# Reshaping a minibinder for the flagellar protein FliT

A single tryptophan sits in the sequence of the target, the flagellar protein FliT from Pseudomonadota, just ahead of a stretch rich in acidic residues. The binder is a helical miniprotein of 82 residues.

Target sequence: MNQIFANLNKLENQMQAAFSNQSWDEVEGVDDSINQYCRELMSLVDRGQVDEADAKQAMDNVMALYRSLIELLKSRKDQAGSQLKRLQSEKEAIRQYSRSTFCK

Starting binder: MSSRDVSPEVREAARRFIEEVLEIIRALRRAGGRDPAIADNPERNEFMIRWAIAELAREHGVSLETAREVVLDVLLEVLEEE

Co-folded model of the target and the binder:
């Protein structure tokens, strides 16, 4: 039970360190791992195997991490290229998620 | 049961959460011109939508099932406007 929360906390610390060191390969791997554990966490919530408040806190912690990373990225990035092309790709990715979560 | 049965206040909250999620995803895609792993992570996008569902349920006291229906309906609505 508490192992998933401990693993998420460790990964969040690793992400912050990887980001500060600009170790982008490590950022990719940690990002993958965080979201795999988040998917597992949601499965445990759906099955009633974890406390919903604890799960919510863990999700809020992950969101806070990504918010802070985005602020750092925004401070480094000037202008993006074609924003419309990227937006359409984002919509397609999100549509794929909507279909998959609908089926659980 | 359906997203039609929720108050306008709940739908408005769902829209605000969806807009925050989309802003984060767009920022990650803009940055991902140099780091595609950050930009193209569908598991992270899935997580952020699930976070919005949980946040709506927590803030307005609706079931996770109801929150899911509302968030996904509003998400599709927002995506069609663009």
């Amino acid at each position: 039970m508490n192992q998933i929360f401990a693993n998420l906390n460790k990964l969040e610390n690793q992400m912050q360190a990887a980001f500060s060191n600009q170790s982008w390969d490590e950022v990719e791997g940690v990002d993958d791992s965080i979201n795999q554990y988040c998917r597992e966490l949601m499965s445990l919530v759906d099955r009633g195997q974890v406390d919903e408040a604890d799960a919510k806190q863990a999700m809020d912690n992950v969101m806070a991490l990504y918010r802070s990373l985005i602020e750092l990225l925004k401070s480094r990035k000037d202008q993006a290229g074609s924003q419309l092309k990227r937006l359409q790709s984002e919509k397609e990715a999100i549509r794929q998620y909507s279909r998959s979560t609908f089926c659980k | 049961m359906s997203s039609r049965d929720v108050s306008p206040e709940v739908r408005e909250a769902a829209r605000r959460f969806i807009e925050e999620v989309l802003e984060i995803i767009r920022a990650l895609r803009r940055a991902g011109g140099r780091d595609p792993a950050i930009a193209d992570n569908p598991e992270r996008n899935e997580f952020m939508i699930r976070w919005a569902i949980a946040e709506l349920a927590r803030e307005h006291g609706v079931s996770l099932e109801t929150a899911r229906e509302v968030v996904l309906d509003v998400l599709l609505e927002v995506l069609e406007e663009e």

Every structure and change in binding here is computed rather than measured. Each trial makes one or more swaps in the working design, the best binder so far. The starting binder has no reliably predicted position on FliT, so its contacts are unknown.

1. Would Phe47Met and Arg50Ser, both in the binder's second helix, help or hurt the interaction? Prediction: hurt. The variant cannot be placed reliably either, so no contacts explain the loss.

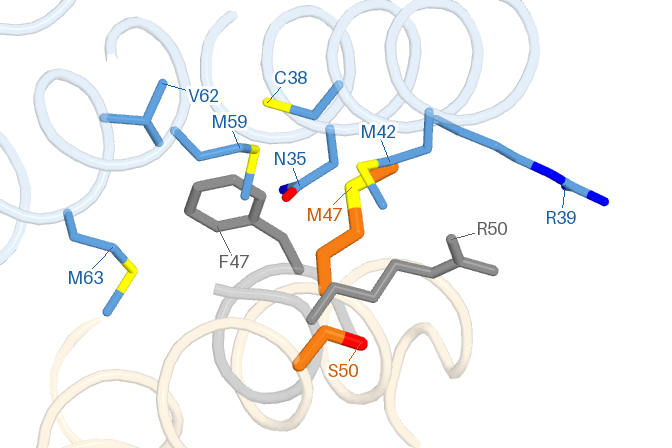
Phe47Met and Arg50Ser near target Asn35, Arg39 and Met42, with old side chains gray, new ones orange and target residues blue. Here and below, any dashes link polar atoms that lie close in one sampled model; only those that persist from model to model count as bonds in the text.

2. I'm curious: does Ala31Phe, in the first helix, leave FliT bound more firmly? Prediction: no, just as firmly. The added ring yields no dependable pose, and the working design is unchanged.

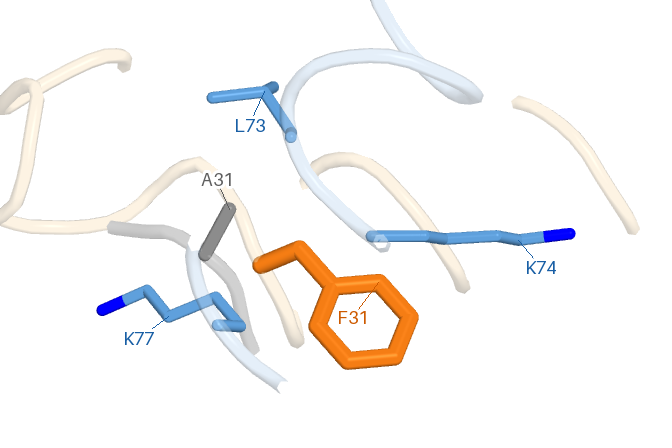
Ala31Phe with target Leu73, Lys74 and Lys77.

3. Does the binder bind better with Phe47Met alone? Prediction: no, worse. Trading the ring for a flexible chain is costly in this background, though without a trustworthy pose the reason is unclear.

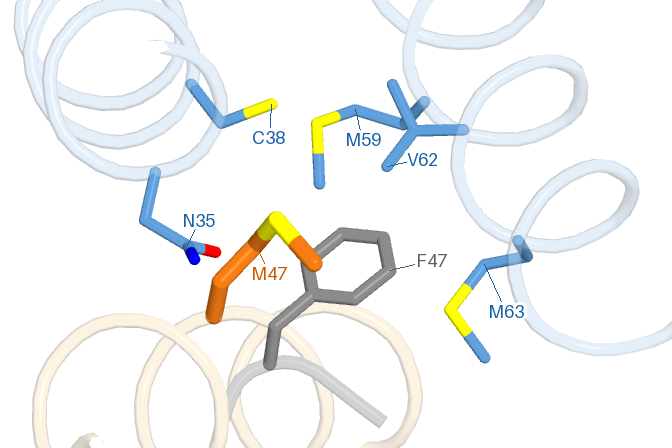
Phe47Met with target Asn35, Cys38, Met59, Val62 and Met63.

4. Would a variant with Arg26Ala, Glu46Thr, Phe47Leu and Val74Ala, spread over all three helices, bind more weakly or more strongly? Prediction: more weakly, most likely. Its placement stays uncertain, and no single swap can be blamed.

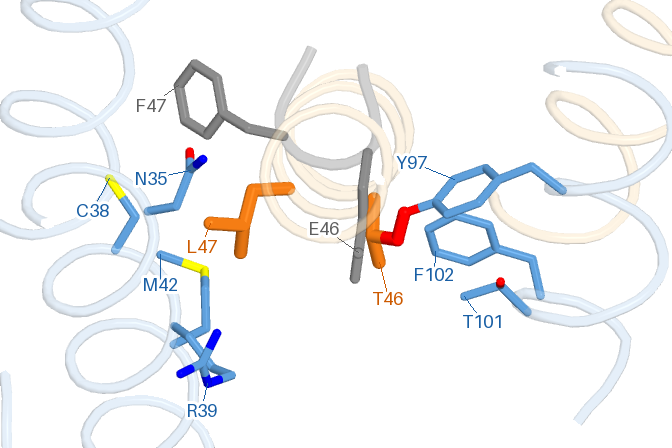
Phe47Leu and Glu46Thr with target Asn35, Arg39, Met42 and Tyr97.

5. Would Phe47Leu, paired with Leu75Trp in the third helix, help or hurt? Prediction: hurt. Leucine at binder position 47 again accompanies a loss, but there is no clear interface to interpret.

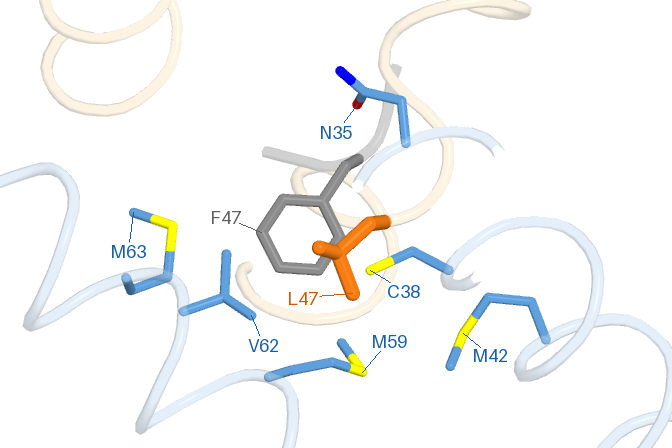
Phe47Leu with target Cys38, Met42, Met59 and Val62.

6. Is FliT held more firmly with Ala31Lys in the first helix and Glu46Ile, Met48Val and Arg50Met in the second? Prediction: no, less firmly. The binder still finds no definite position, leaving the result unexplained.

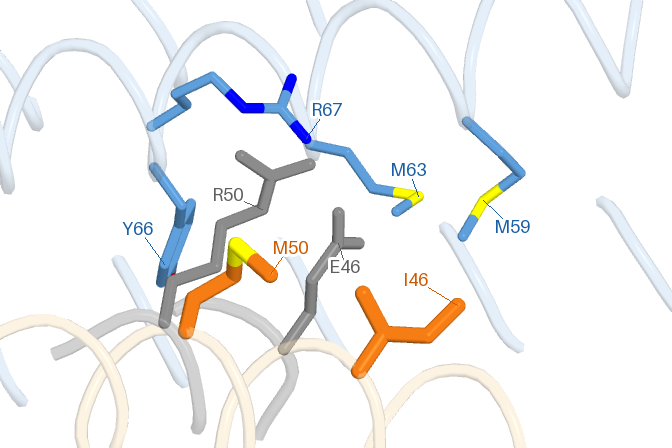
Arg50Met and Glu46Ile near target Met59, Met63, Tyr66 and Arg67, with the earlier binder laid onto the variant's pose.

7. Does the binder bind better with Asp35Arg, a charge reversal in the loop after the first helix? Prediction: no, about the same. This swap alone does not settle the pose.

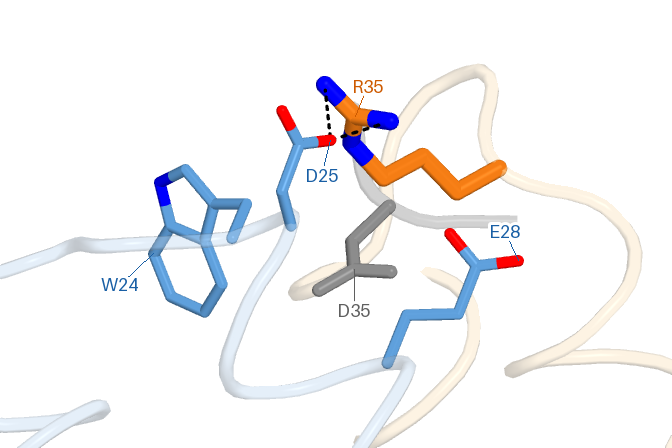
Asp35Arg near target Trp24, Asp25 and Glu28, with the earlier binder laid onto the variant's pose.

8. Would Ile24Val in the first helix, Ala37Leu in the loop, and Asn45Val and Arg58Asp in the second helix make binding weaker or stronger? Prediction: probably neither; roughly equal. A pose does emerge, with binder Val24 against target Ile70, Val45 against target Tyr97 and Asp58 against target Lys56, while Leu37 finds no consistent partner. These contacts bring no predicted advantage, so the starting binder remains the working design.

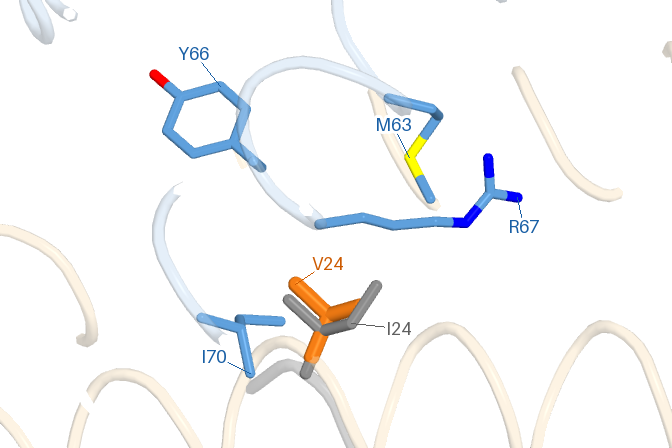
Ile24Val with target Met63, Tyr66, Arg67 and Ile70.

9. Would Leu28Phe in the first helix, Asp35Arg in the loop, and Phe47Met and Ala54Leu in the second helix help or hurt? Prediction: help, by a wide margin, and all four enter the working design. Binder Phe28 lies against target Tyr66, Leu69, Ile70 and Leu73, and Arg35 rests on the target's lone tryptophan, Trp24. Met47 nestles among target Asn35, Cys38, Val62, Met63 and Tyr66, with a backbone hydrogen bond to Asn35. Leu54 meets target Met42, Ala55 and Lys56. The larger side chains at 28 and 54 plausibly cover more of FliT's greasy surface, but no swap can take sole credit. Alone, Phe47Met hurts and Asp35Arg is neutral, so context evidently matters.

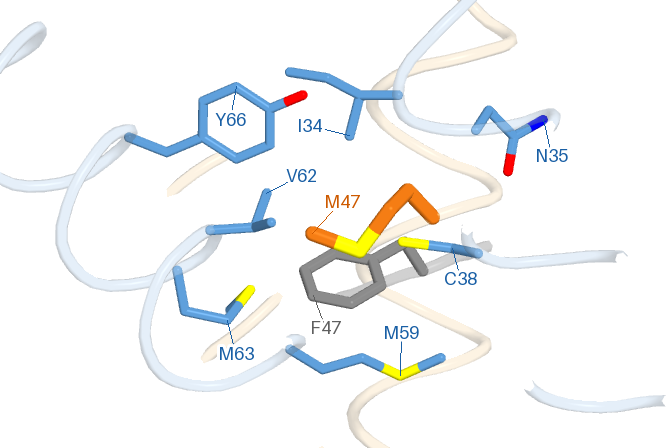
Phe47Met with target Asn35, Cys38, Val62, Met63 and Tyr66.

10. Binder Ile24 touches target Arg67 and Ile70, while Met47 occupies the patch around target Cys38 and Val62. I wonder, do Ile24Ala and Met47Leu leave FliT bound more firmly? Prediction: no, far less firmly. The variant loses its reliable pose and is dropped. Alanine removes nonpolar surface, and branched leucine may fit poorly where methionine can bend, but the two effects cannot be separated.

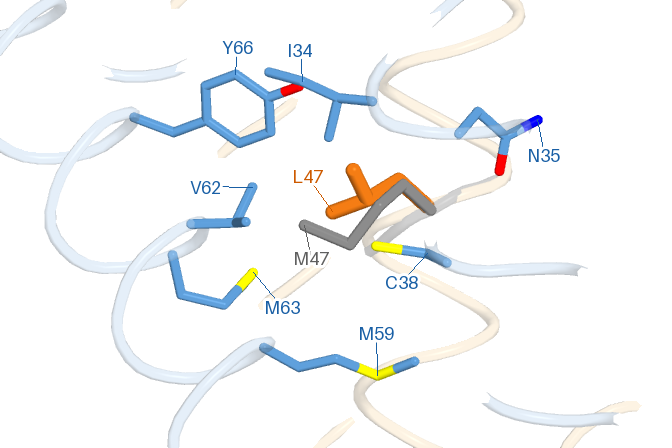
Met47Leu near target Asn35, Cys38, Val62 and Tyr66, with the variant laid onto the earlier design's pose.

11. In the binder's second helix, Glu55 forms a salt bridge with target Lys56 while sitting near the like-charged Asp60. Arg58 bridges to target Glu52 and leans on Ala53 and Lys56. Is binding better with Glu55Ile and Arg58Gly? Prediction: no, much worse. Ile55 still touches Lys56, but Gly58 has no steady contact and both salt bridges vanish. The binder shifts, losing packing against target Phe19, Arg67 and Leu69. Lost charge pairing and glycine's tendency to loosen helices are both plausible causes, and neither swap is kept.

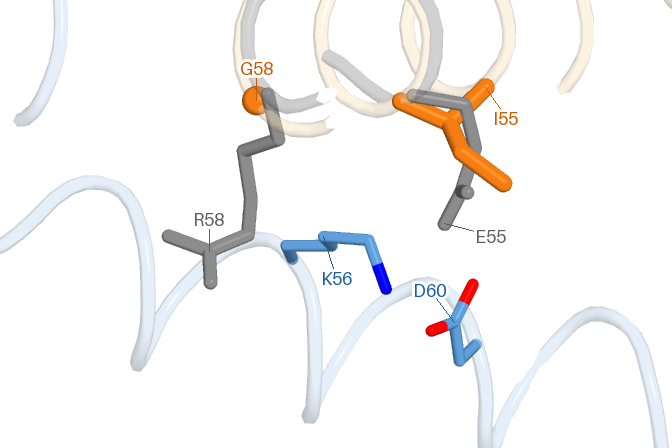
Glu55Ile and Arg58Gly near target Lys56 and Asp60, with the earlier binder laid onto the variant's pose.

12. Binder Ala31 now touches target Leu73. Would the Ala31Phe variant bind more weakly than the working design, or more strongly? Prediction: more strongly, most likely, and the swap is carried forward. The ring lies against target Lys74, whose long hydrocarbon stem can suit an aromatic neighbor. The same swap is neutral in trial 2, which suggests that the ring pays off only once the rest of the binder holds it in place.

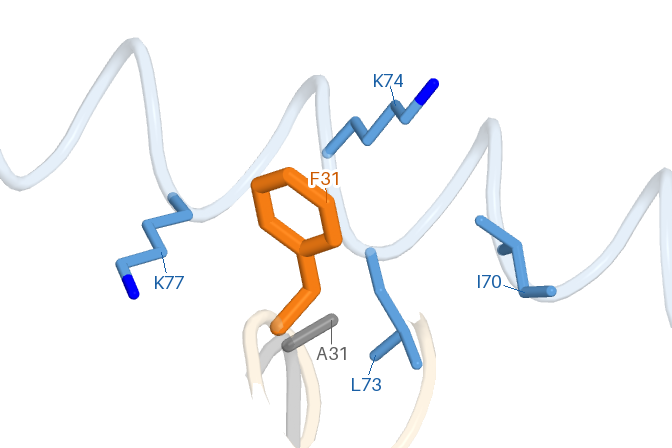
Ala31Phe with target Ile70, Leu73, Lys74 and Lys77.

13. Gly32 in the binder's loop only grazes target Leu73. Arg50 hydrogen-bonds to target Asn35 and presses against Met42 and the similarly positive Arg39. Would Gly32Met and Arg50Ser help or hurt? Prediction: help, and both join the working design. Met32 reaches target Trp24 and Leu73, while Ser50 keeps only the Met42 contact. Binder Arg35 gains a salt bridge to target Asp25, and Ile38 meets target Glu28. In exchange, binder Ile24 leaves target Arg67 and Ile70, Phe28 leaves target Leu69, and Arg30 nears the positive target Lys77. The gain may come from added nonpolar packing, relief of repulsion at Arg39, or both.

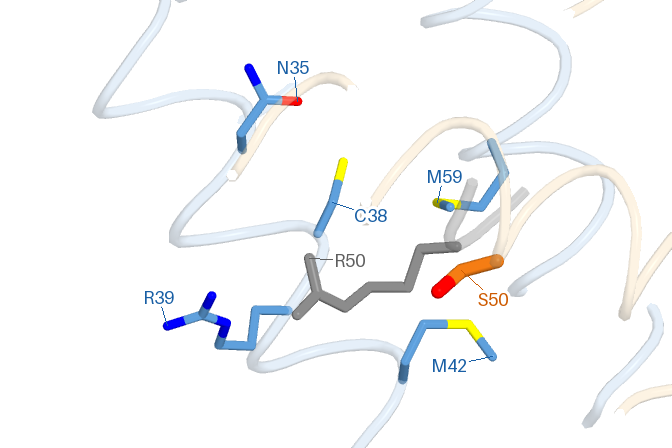
Arg50Ser with target Asn35, Arg39 and Met42.

14. Val21, in the binder's first helix, just brushes target Met63. Does Val21Ile give a firmer hold? Prediction: no, just as firm, and valine stays. Ile21 makes no lasting contact, and binder Met48 loses its packing on target Tyr66. Position 21 seems too peripheral for an extra carbon to matter.

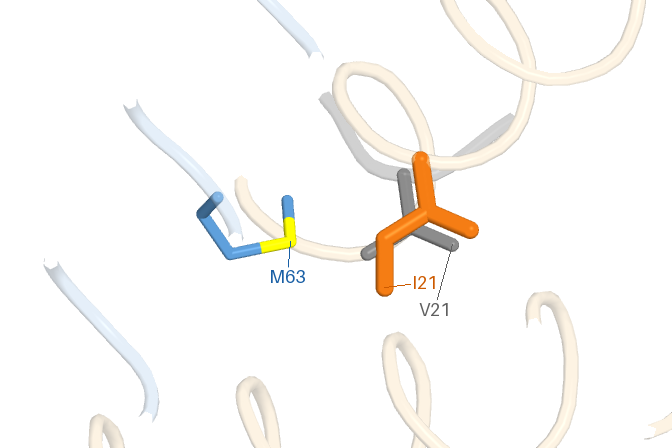
Val21Ile with target Met63.

15. Binder Phe31 now rests on target Leu73, Lys74 and Lys77. Does the binder bind better with Phe31Tyr? Prediction: no, about the same, so phenylalanine remains. Tyrosine touches the same residues, suggesting that the ring does the work and the hydroxyl adds little.

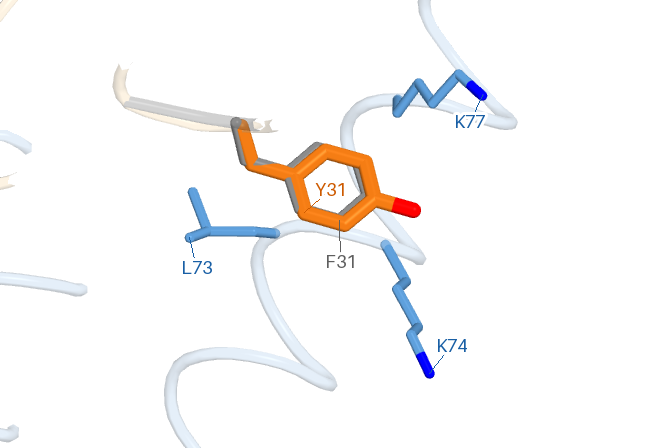
Phe31Tyr with target Leu73, Lys74 and Lys77.

16. Trp51, in the binder's second helix, covers target Met59 and Met63 and hydrogen-bonds to Asp60. Would Trp51Ala make binding weaker or stronger? Prediction: probably neither; roughly equal, and the swap is not adopted. Ala51 touches both methionines but loses the hydrogen bond. Binder Glu55 trades its salt bridge with target Lys56 for simple packing, while Arg58 regains a bridge to target Glu52 and Ile24 returns to target Arg67. These adjustments may offset the missing ring, or the tryptophan may contribute less than its size implies.

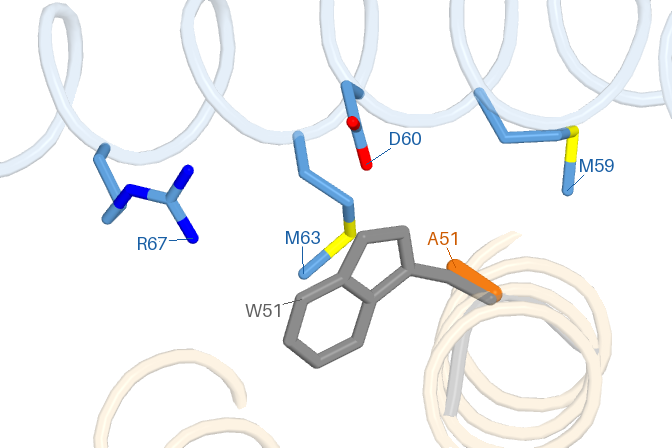
Trp51Ala with target Met59, Asp60, Met63 and Arg67.

The best design overall comes from trial 13 and carries Leu28Phe, Ala31Phe, Gly32Met, Asp35Arg, Phe47Met, Arg50Ser and Ala54Leu. It has a confidently modelled interface and is predicted to bind far better than the start.

Final binder: MSSRDVSPEVREAARRFIEEVLEIIRAFRRFMGRRPAIADNPERNEMMISWAILELAREHGVSLETAREVVLDVLLEVLEEE

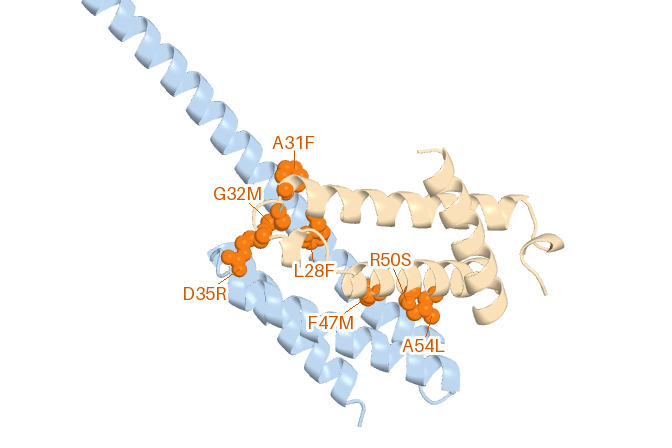
The final complex, with FliT pale blue, the binder pale orange and side chains that differ from the start as orange spheres.

For FliT, the predictions favor broad nonpolar coverage. On one side, binder Phe28 covers target Tyr66 and Ile70, Met32 spans target Trp24 and Leu73, and an aromatic ring at 31 lies along target Leu73, Lys74 and Lys77. Phe31 is the only gain traced to a single swap, and tyrosine serves about as well. On the other side, flexible Met47 fits among target Cys38, Met59, Val62, Met63 and Tyr66, while Leu54 covers target Met42, Ala55 and Met59. Binder position 51 appears not to need bulk.

Around this core, the favored design pairs opposite charges: binder Arg35 with target Asp25 and Glu28, Arg44 with target Asp31, Arg68 with target Asp46, Glu43 and Glu46 with target Arg39, Glu55 with target Lys56, and Glu20 with target Arg67. It also has a small, neutral residue at 50 in place of an arginine beside target Arg39. The predictions argue against stripping Glu55 and Arg58 together, and against leucine at 47, which appears only in losing variants, though always alongside other swaps.